The target is a protein from a Betaproteobacteria bacterium, annotated as containing a surface-adhesin protein E-like domain; the sequence used may be one domain of a larger protein. Its binding site combines a strand surface with greasy and aromatic side chains and surrounding loops rich in lysine. The binder is a nanobody, a single antibody domain that reaches its target mainly through three loops, CDR1, CDR2 and CDR3. Every structure and every verdict on binding here was computed from a modelled interface; none was measured. Residues are numbered sequentially along each chain.

Target sequence: MKSLVMLLILSLQTAAWAEWVKVDETDKTVIYIDPERIQKNAQFPTAWQLSDYRSPTQRGVLSSQNLIEFDCKAKRRRTLAFVSHSENMGEGPAKFKNLKAGQWHPVPHDSVAEKIMEMACEQ

Starting nanobody: QVKLQESGGGLVQPGGSLRLSCASSVPIFSNIAMGWYRQAPGKQRELVAGISDGEPDLYADSVKGRFTISRDDAKNTVFLQMNSLTTEDTAVYYCNALVLAGSRFEEYWGQGTQVTVSS

A model of the two together, with the target as the first chain:
């Protein structure tokens, strides 16, 4: 009985950690993606990016989540939606949100955006 | 849990029109973005049109000037008016909703409605 309970606890903990996978890190920000929410079966694949800040922005933001759409052929991206939070790791209620799709922008070489694009456009 | 139900598909001749409807099981508020996608045989799924906050956000280049997305919040319904149809518009059309639920976005899809443009 103790071994079965420990296995259940471990699987719940690992499942929770598997939702956000670290892609890059700076002194100020840790960047994650959610591999389970990459939509590859589309003309323009999408991925969810979480930006987690070590200190609050001037507007009190500690994290943000962005739905990013990639044009794999033209090497460009746009944000379809975002939400930001006053707590880390996308926790707590939305502080700011935008559900209106933005403009296309080129994906710079050697950027975090290029790394995420390669993952979303893979195969 | 949001449920989306498309209707209005069918067979139409080239040059004809159809109006698709997508009924939502929950009210359409400012925390929901709605869209129409389509998938033709042998092709990848394509974003056709999107609407948030009562204004169309985008149209695919292939449908600009011919298709119009709109919504009626009182009826919890999004529409796609499709005019000047061609055989290239033949596809299954899917309704999509992106919903901000607490701290996280959730995505919902309808089952699809077939549109066939044929003589």
């Amino acid at each position: 009985m103790k071994s079965l309970v420990m296995l259940l606890i471990l699987s719940l903990q690992t499942a929770a950690w598997a939702e956000w996978v670290k892609v890059d890190e700076t002194d100020k920000t840790v960047i994650y993606i959610d591999p389970e929410r990459i939509q590859k079966n589309a003309q323009f694949p999408t991925a969810w990016q979480l930006s987690d800040y070590r200190s609050p922005t001037q507007r009190g933001v500690l994290s943000s989540q962005n739905l990013i759409e990639f044009d794999c052929k033209a090497k460009r991206r746009r944000t379809l939606a975002f939400v930001s939070h006053s707590e880390n790791m996308g926790e707590g209620p939305a502080k700011f949100k935008n559900l209106k799709a933005g403009q296309w922008h080129p994906v710079p070489h050697d950027s975090v955006a290029e790394k995420i694009m390669e993952m979303a456009c893979e195969q | 849990q949001v449920k989306l139900q498309e209707s209005g598909g069918g067979l139409v001749q080239p040059g004809g029109s159809l109006r698709l409807s997508c009924a939502s099981s929950v009210p359409i508020f400012s925390n929901i973005a709605m869209g129409w996608y389509r998938q033709a045989p042998g092709k990848q799924r394509e974003l056709v049109a999107g609407i948030s906050d009562g204004e169309p956000d985008l149209y695919a280049d292939s449908v600009k000037g011919r298709f119009t997305i709109s919504r009626d919040d009182a009826k919890n319904t999004v529409f796609l008016q499709m005019n000047s149809l061609t055989t290239e518009d033949t596809a299954v059309y899917y309704c999509n909703a992106l919903v901000l639920a607490g701290s996280r976005f959730e995505e919902y899809w309808g089952q699809g409605t077939q549109v066939t443009v044929s003589s």

In the starting model, CDR3 did most of the work. The binder's Phe105 sat among the target's Trp48, Ala81, Phe82, Val83 and Leu99, while its neighbour Arg104 paired with the acidic Glu19 and Asp34 but lay close to the like-charged Arg37. Ser103 hydrogen-bonded to Gln65 and Gly90, and Leu100 rested on Val83 and Lys97. In CDR2, Ser52 met Leu99 and Asp57 met Lys100. From the framework, Arg45 bonded to the backbone of Gln43.

Each round below altered the current baseline, and a variant became the new baseline only if predicted to bind better. Where the model gave no dependable placement for a variant, its new contacts are unknown and any explanation leans on the old ones.

Round 1 combined the mutations A33V, L58P and R104S, and the modelled interaction got much weaker. Ala33 in CDR1 and Leu58 in CDR2 had only grazed the target, near Leu99 and near Arg78 and Ala101. Arg104 had more to lose: serine carries no charge to pair with Glu19 and Asp34, which may have contributed. The variant had no dependable placement.

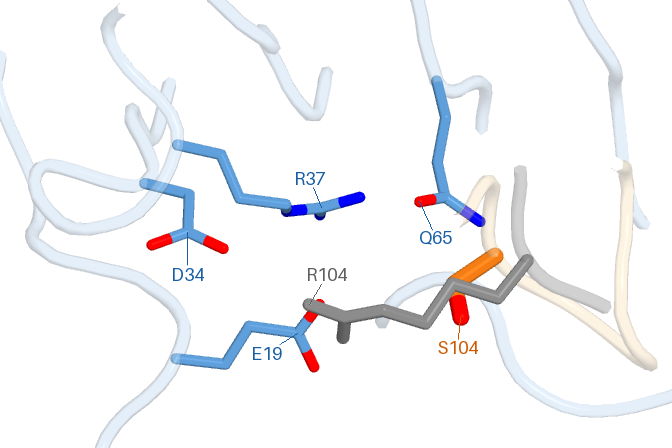
Close-up of R104S with the target's Glu19, Asp34, Arg37 and Gln65; the old side chain is gray, the new one orange and the target blue. In every panel, a dashed line is a polar contact in that particular model; a bond that most other predictions lack is treated as absent in the text.

Round 2 brought S30E, G102L and S103Y, together predicted to be severely damaging. Ser30 had lain near Lys97 and Leu99, and Gly102 near Ala94, both lightly. Ser103 had bonded to Gln65 through its backbone and to Gly90's backbone through its side chain. Tyrosine is far bulkier and may not have fitted there, though the model gave no reliable pose to confirm it.

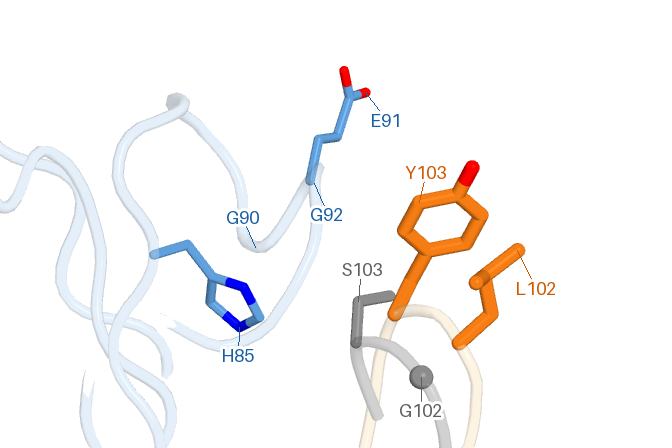
Close-up of S103Y and G102L with the target's His85, Gly90, Glu91 and Gly92.

In round 3 the mutations were N31D, R104N and E107D, and predicted affinity was far lower. Asn31 had sat lightly beside Lys97 and Leu99, where a negative charge might have been expected to help, and Glu107 had just reached Gln39. The loss of Arg104's charge opposite Glu19 and Asp34 may again have mattered, but the three changes cannot be separated.

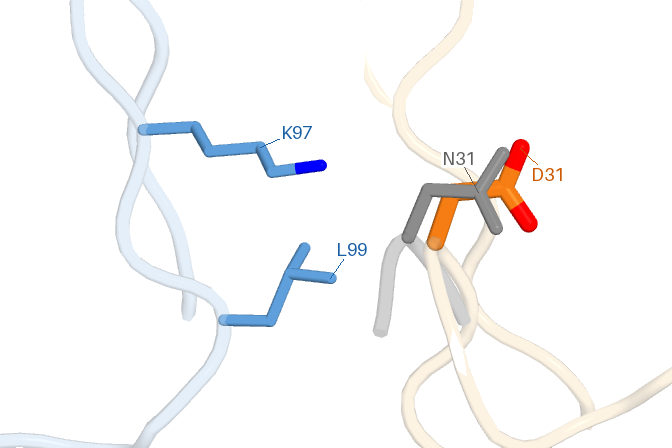
Close-up of N31D, laid onto the earlier design's pose, with the target's Lys97 and Leu99.

Round 4 paired R104Y with F105M, a variant much less likely to bind, by the model. Tyrosine gave up the arginine's charge, while methionine replaced the aromatic ring that had filled the patch around Trp48, Ala81, Phe82, Val83 and Leu99. Losing that ring is a plausible cause, but no trustworthy pose showed what took its place.

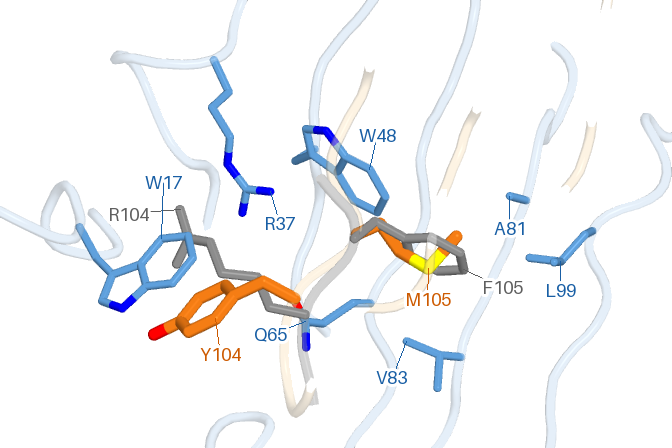
Close-up of F105M and R104Y with the target's Trp17, Arg37, Trp48, Gln65, Ala81, Val83 and Leu99.

Round 5 changed two CDR1 neighbours, N31G and I32M, and computed binding went down sharply. Both original residues had made only light contact, Asn31 with Lys97 and Leu99, Ile32 with Leu99 alone. Glycine has no side chain to offer the lysine and makes a loop more flexible, which may have hurt. Contacts this slight do not fully explain so large a drop.

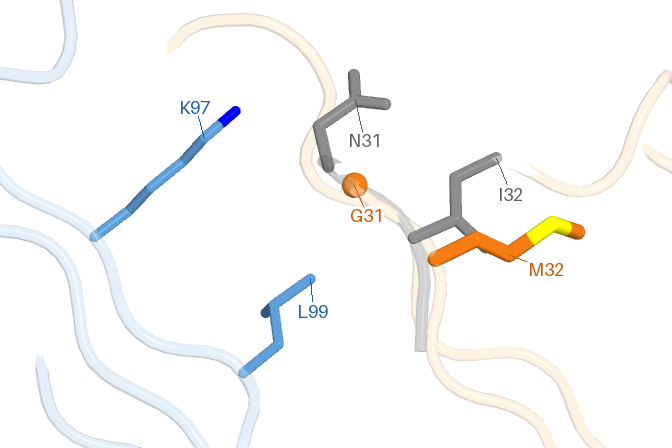
Close-up of N31G and I32M with the target's Lys97 and Leu99.

With L58E and R104F in round 6, the modelled interaction again became much weaker. Leu58 had brushed Arg78 and Ala101; glutamate could in principle attract that arginine, so its charge alone does not account for the result. Phenylalanine at 104, however, could not replace the arginine's pairing with Glu19 and Asp34, a likelier contributor.

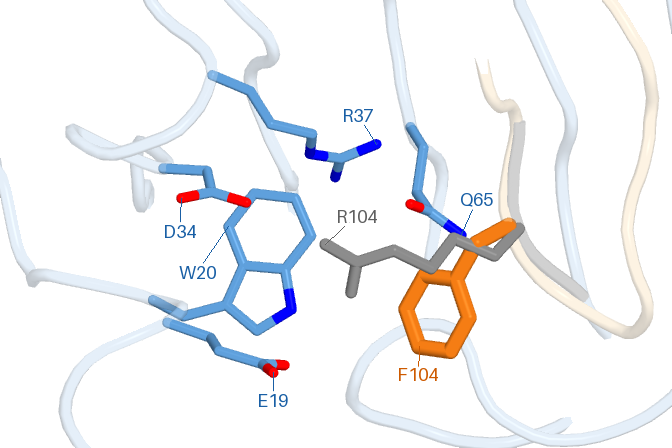
Close-up of R104F, laid onto the earlier design's pose, with the target's Glu19, Trp20, Asp34, Arg37 and Gln65.

Round 7 joined I32D, S103Y and R104Y, and the set was predicted to be highly damaging. Aspartate put a charge where greasy Ile32 had touched Leu99, and the two tyrosines replaced the hydrogen-bonding Ser103 and the charged Arg104. The added bulk at 103 may have disturbed the loop, but the model could not place this variant either.

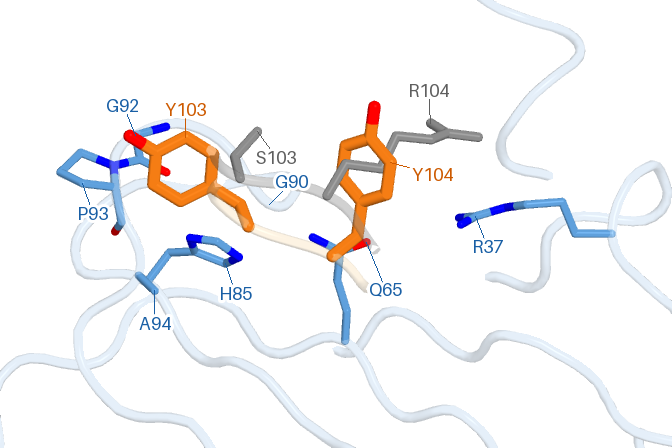
Close-up of S103Y and R104Y, laid onto the earlier design's pose, with the target's Arg37, Gln65, His85, Gly90, Gly92, Pro93 and Ala94.

Round 8 kept Arg104 and tested I32F with S103Y. Predicted affinity was lower, though the fall was less severe than in the rounds before it. Phenylalanine preserved the greasy character facing Leu99, so the bulky tyrosine in place of Ser103, with its bonds to Gln65 and Gly90, is the more suspect change. That remains an inference, as no dependable pose emerged.

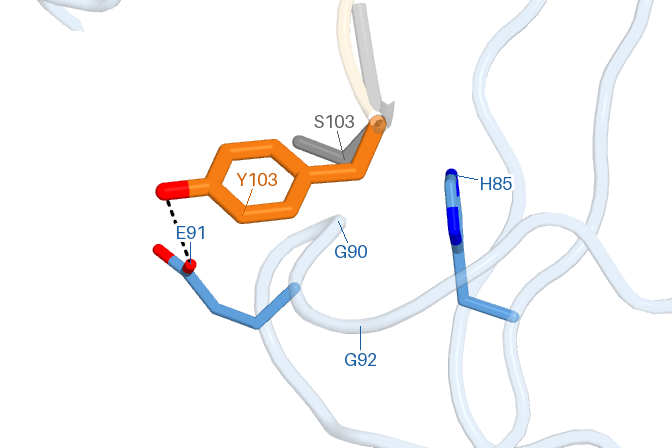
Close-up of S103Y with the target's His85, Gly90, Glu91 and Gly92.

Round 9 introduced E55L, R104G and E107G, and the variant was far less likely to bind, by the model. Glu55 had made no steady contact, and Glu107 only a light one with Gln39. Glycine at 104 removed the whole side chain that had paired with Glu19 and Asp34, which may account for part of the loss.

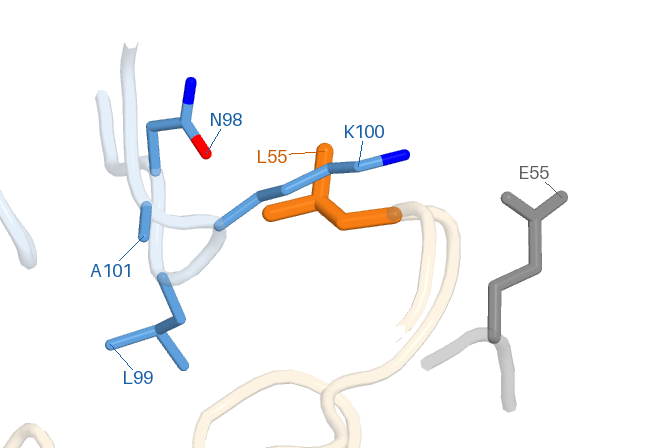
Close-up of E55L, laid onto the earlier design's pose, with the target's Asn98, Leu99, Lys100 and Ala101.

In round 10, N31W and S52L sent computed binding steeply down. Asn31 had been a light neighbour of Lys97 and Leu99, and Ser52 had rested directly against Leu99. Both replacements are greasy and much larger, so crowding is a reasonable suspicion, but the model offered no reliable arrangement in which to see it.

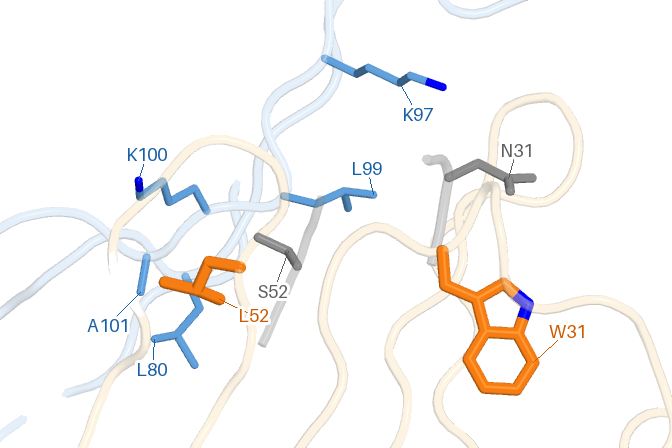
Close-up of S52L and N31W, laid onto the earlier design's pose, with the target's Leu80, Lys97, Leu99, Lys100 and Ala101.

Round 11 carried E55T and G102T, and the pair was predicted to be advantageous, so it became the new baseline. Thr55 now lightly touched Lys100, where Glu55 had made no steady contact. Thr102 gained a backbone-to-backbone hydrogen bond with Ala94, perhaps because threonine is less flexible than glycine. Unmutated residues gained too: Asp57 formed a salt bridge with Lys100, and Ser103's backbone bonded to His85.

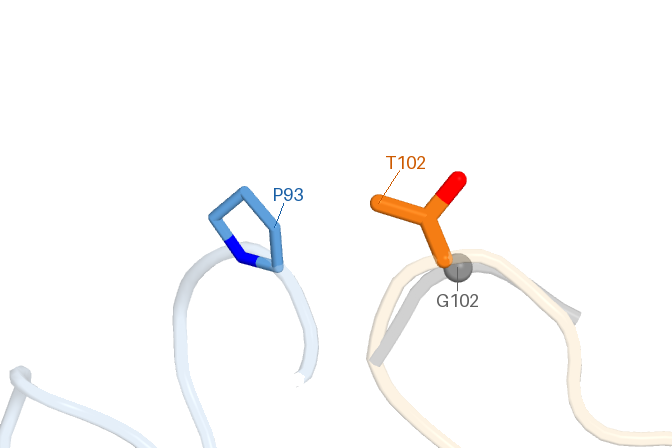
Close-up of G102T with the target's Pro93.

Round 12 applied L58F, T102S and F105L to that baseline, and the modelled interaction got much weaker. Serine is a modest change from threonine, and phenylalanine at 58 stayed greasy near Arg78 and Ala101. Leucine at 105 gave up the aromatic ring seated against Trp48 and its neighbours, a plausible main loss, though with no dependable pose the blame cannot be assigned.

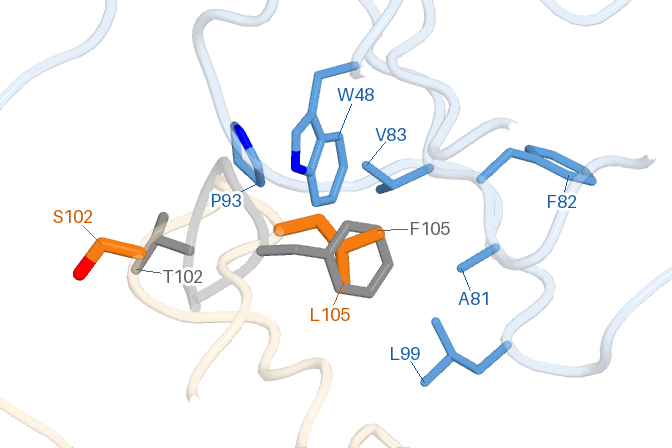
Close-up of F105L and T102S with the target's Trp48, Ala81, Phe82, Val83, Pro93 and Leu99.

Round 13 made the mutations F29D and S103N, and predicted affinity was higher; this variant became the baseline. Residue 29 made no steady contact before or after. Asn103 kept the backbone bond to Gln65, lost the one to His85, and used its side chain to bond to Gly90's backbone, a role its polar amide suits. Elsewhere, Ser30 gained a bond to Lys97 and Gln44 one to Ala42's backbone.

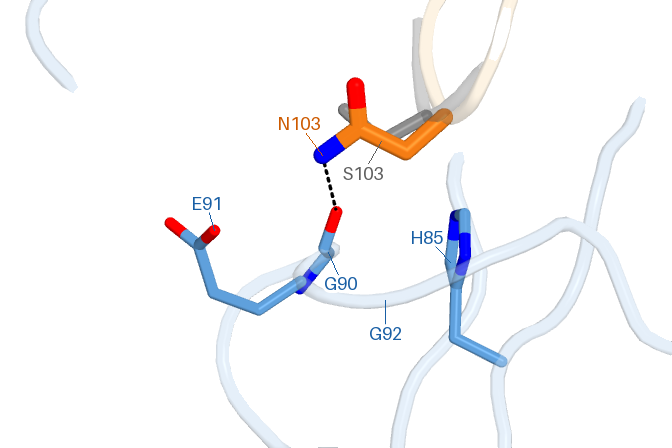
Close-up of S103N with the target's His85, Gly90, Glu91 and Gly92.

Round 14 put I32F, D57E and F105I together, and computed binding went down. Phe32 still grazed Leu99, and Ile105 kept all five of its predecessor's partners. The clearest loss was at 57: glutamate has the same charge as aspartate but is longer, and it held neither the packing nor the salt bridge with Lys100. Bonds from Ser30 to Lys97 and Thr55 to Lys100 also vanished, while Leu100 gained Ala94.

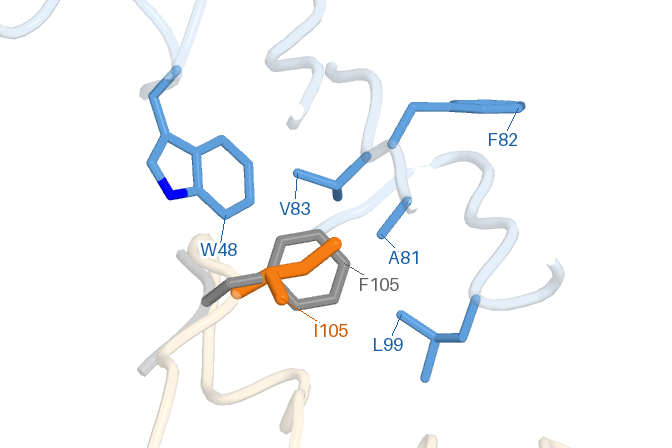
Close-up of F105I with the target's Trp48, Ala81, Phe82, Val83 and Leu99.

Round 15 tried P56M, L100I and F105L, predicted to be very damaging as a set. Ile100 kept Val83 and Lys97 and even added Leu99, whereas Leu105 lost Leu99, and Met56 lost a light touch on Lys100. Asp57, though unmutated, let go of Lys100, and Ser30 let go of Lys97. Fewer attractions to the two lysines may explain much of the drop.

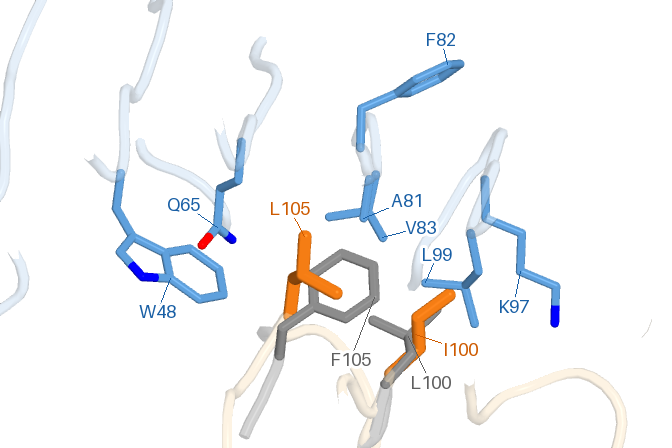
Close-up of F105L and L100I with the target's Trp48, Gln65, Ala81, Phe82, Val83, Lys97 and Leu99.

In round 16, A33G, A101R and R104H made the variant more likely to bind, by the model, and it became the baseline. By this stage Arg104 was no longer pairing with the acids, only sitting near Arg37. His104 instead lay against Trp17, a favorable match of aromatic rings. Gly33 touched Leu99 more lightly than Ala33 had, and Arg101 made no steady contact. Asp57 exchanged its salt bridge with Lys100 for a bond to Ala101's backbone, and Thr102 gained Pro93.

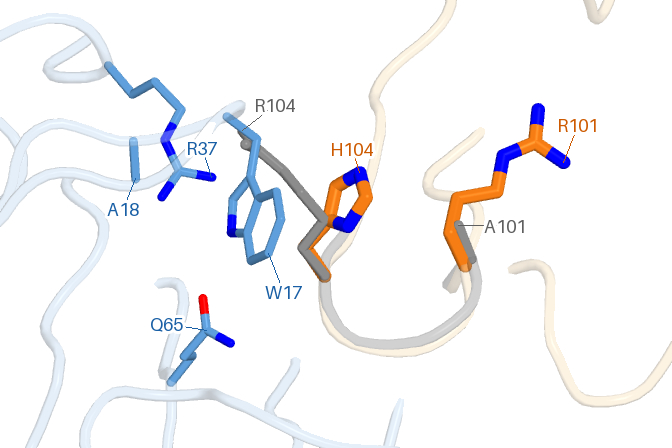
Close-up of R104H and A101R with the target's Trp17, Ala18, Arg37 and Gln65.

Round 17 tested D53E, L100Y and E107D, and the modelled interaction got much weaker, leaving the baseline in place. Asp53 had held a salt bridge with Lys100, Leu100 had packed on Val83 and Lys97, and Glu107 had bonded to Gln39. Tyrosine is larger and more polar than leucine and may have suited that spot poorly, but the model found no trustworthy pose.

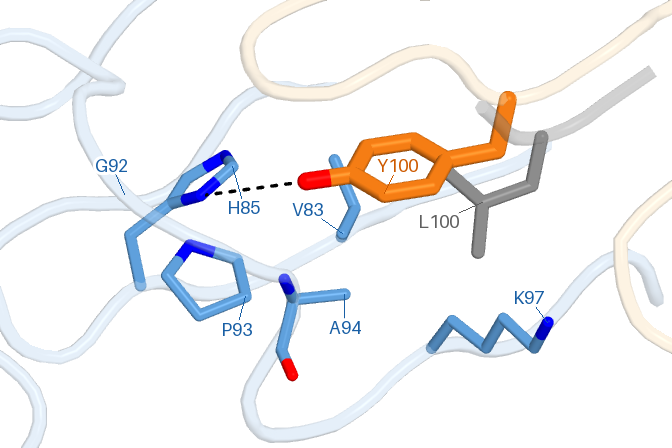
Close-up of L100Y with the target's Val83, His85, Gly92, Pro93, Ala94 and Lys97.

The best design overall was therefore the round 16 variant, predicted to bind far better than the starting nanobody. It carries F29D, A33G, E55T, A101R, G102T, S103N and R104H.

Final nanobody: QVKLQESGGGLVQPGGSLRLSCASSVPIDSNIGMGWYRQAPGKQRELVAGISDGTPDLYADSVKGRFTISRDDAKNTVFLQMNSLTTEDTAVYYCNALVLRTNHFEEYWGQGTQVTVSS

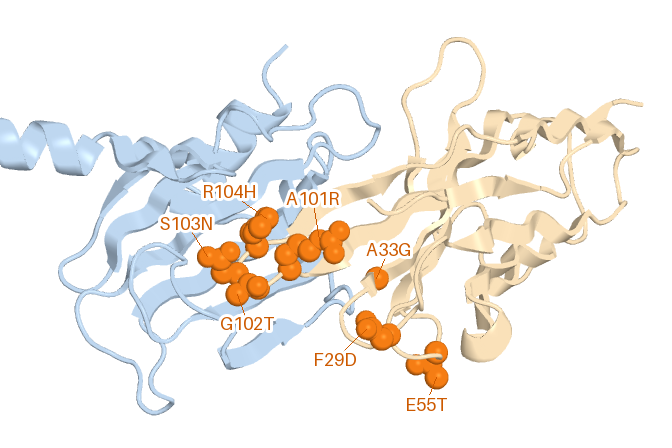
The whole final complex, with the target pale blue, the binder pale orange and the side chains that differ from the start shown as orange spheres.

The predictions favor a binder that fills the target's greasy patch and answers its lysines. Phe105 is the anchor, set among Trp48, Ala81, Phe82, Val83 and Leu99; methionine, leucine and isoleucine there all came in weaker variants, though never alone. Leu100 beside it did best left as a medium-sized greasy residue.

Around that core, the site favors small or polar side chains. Asp53 and Asp57 serve Lys100 and Ala101, and lengthening either to glutamate coincided with a loss. Ser30 and Asn31 bond to Lys97, and Ser52 sits on Leu99, where a larger leucine came with a poorer result. At 103, asparagine appeared in a better variant and tyrosine in three worse ones, so bulk there is best avoided. Threonine at 102 accompanied a gain beside Pro93 and Ala94.

Position 104 depends on its surroundings: many replacements for arginine failed in company early on, yet histidine against Trp17 came with an improvement once the acid pairing had gone. Glu107, bonded to Gln39, and Leu58, resting on Arg78 and Ala101, are also best kept, since every variant that changed them was predicted to be weaker. Because mutations were always tested in groups, these remain leanings rather than proven rules.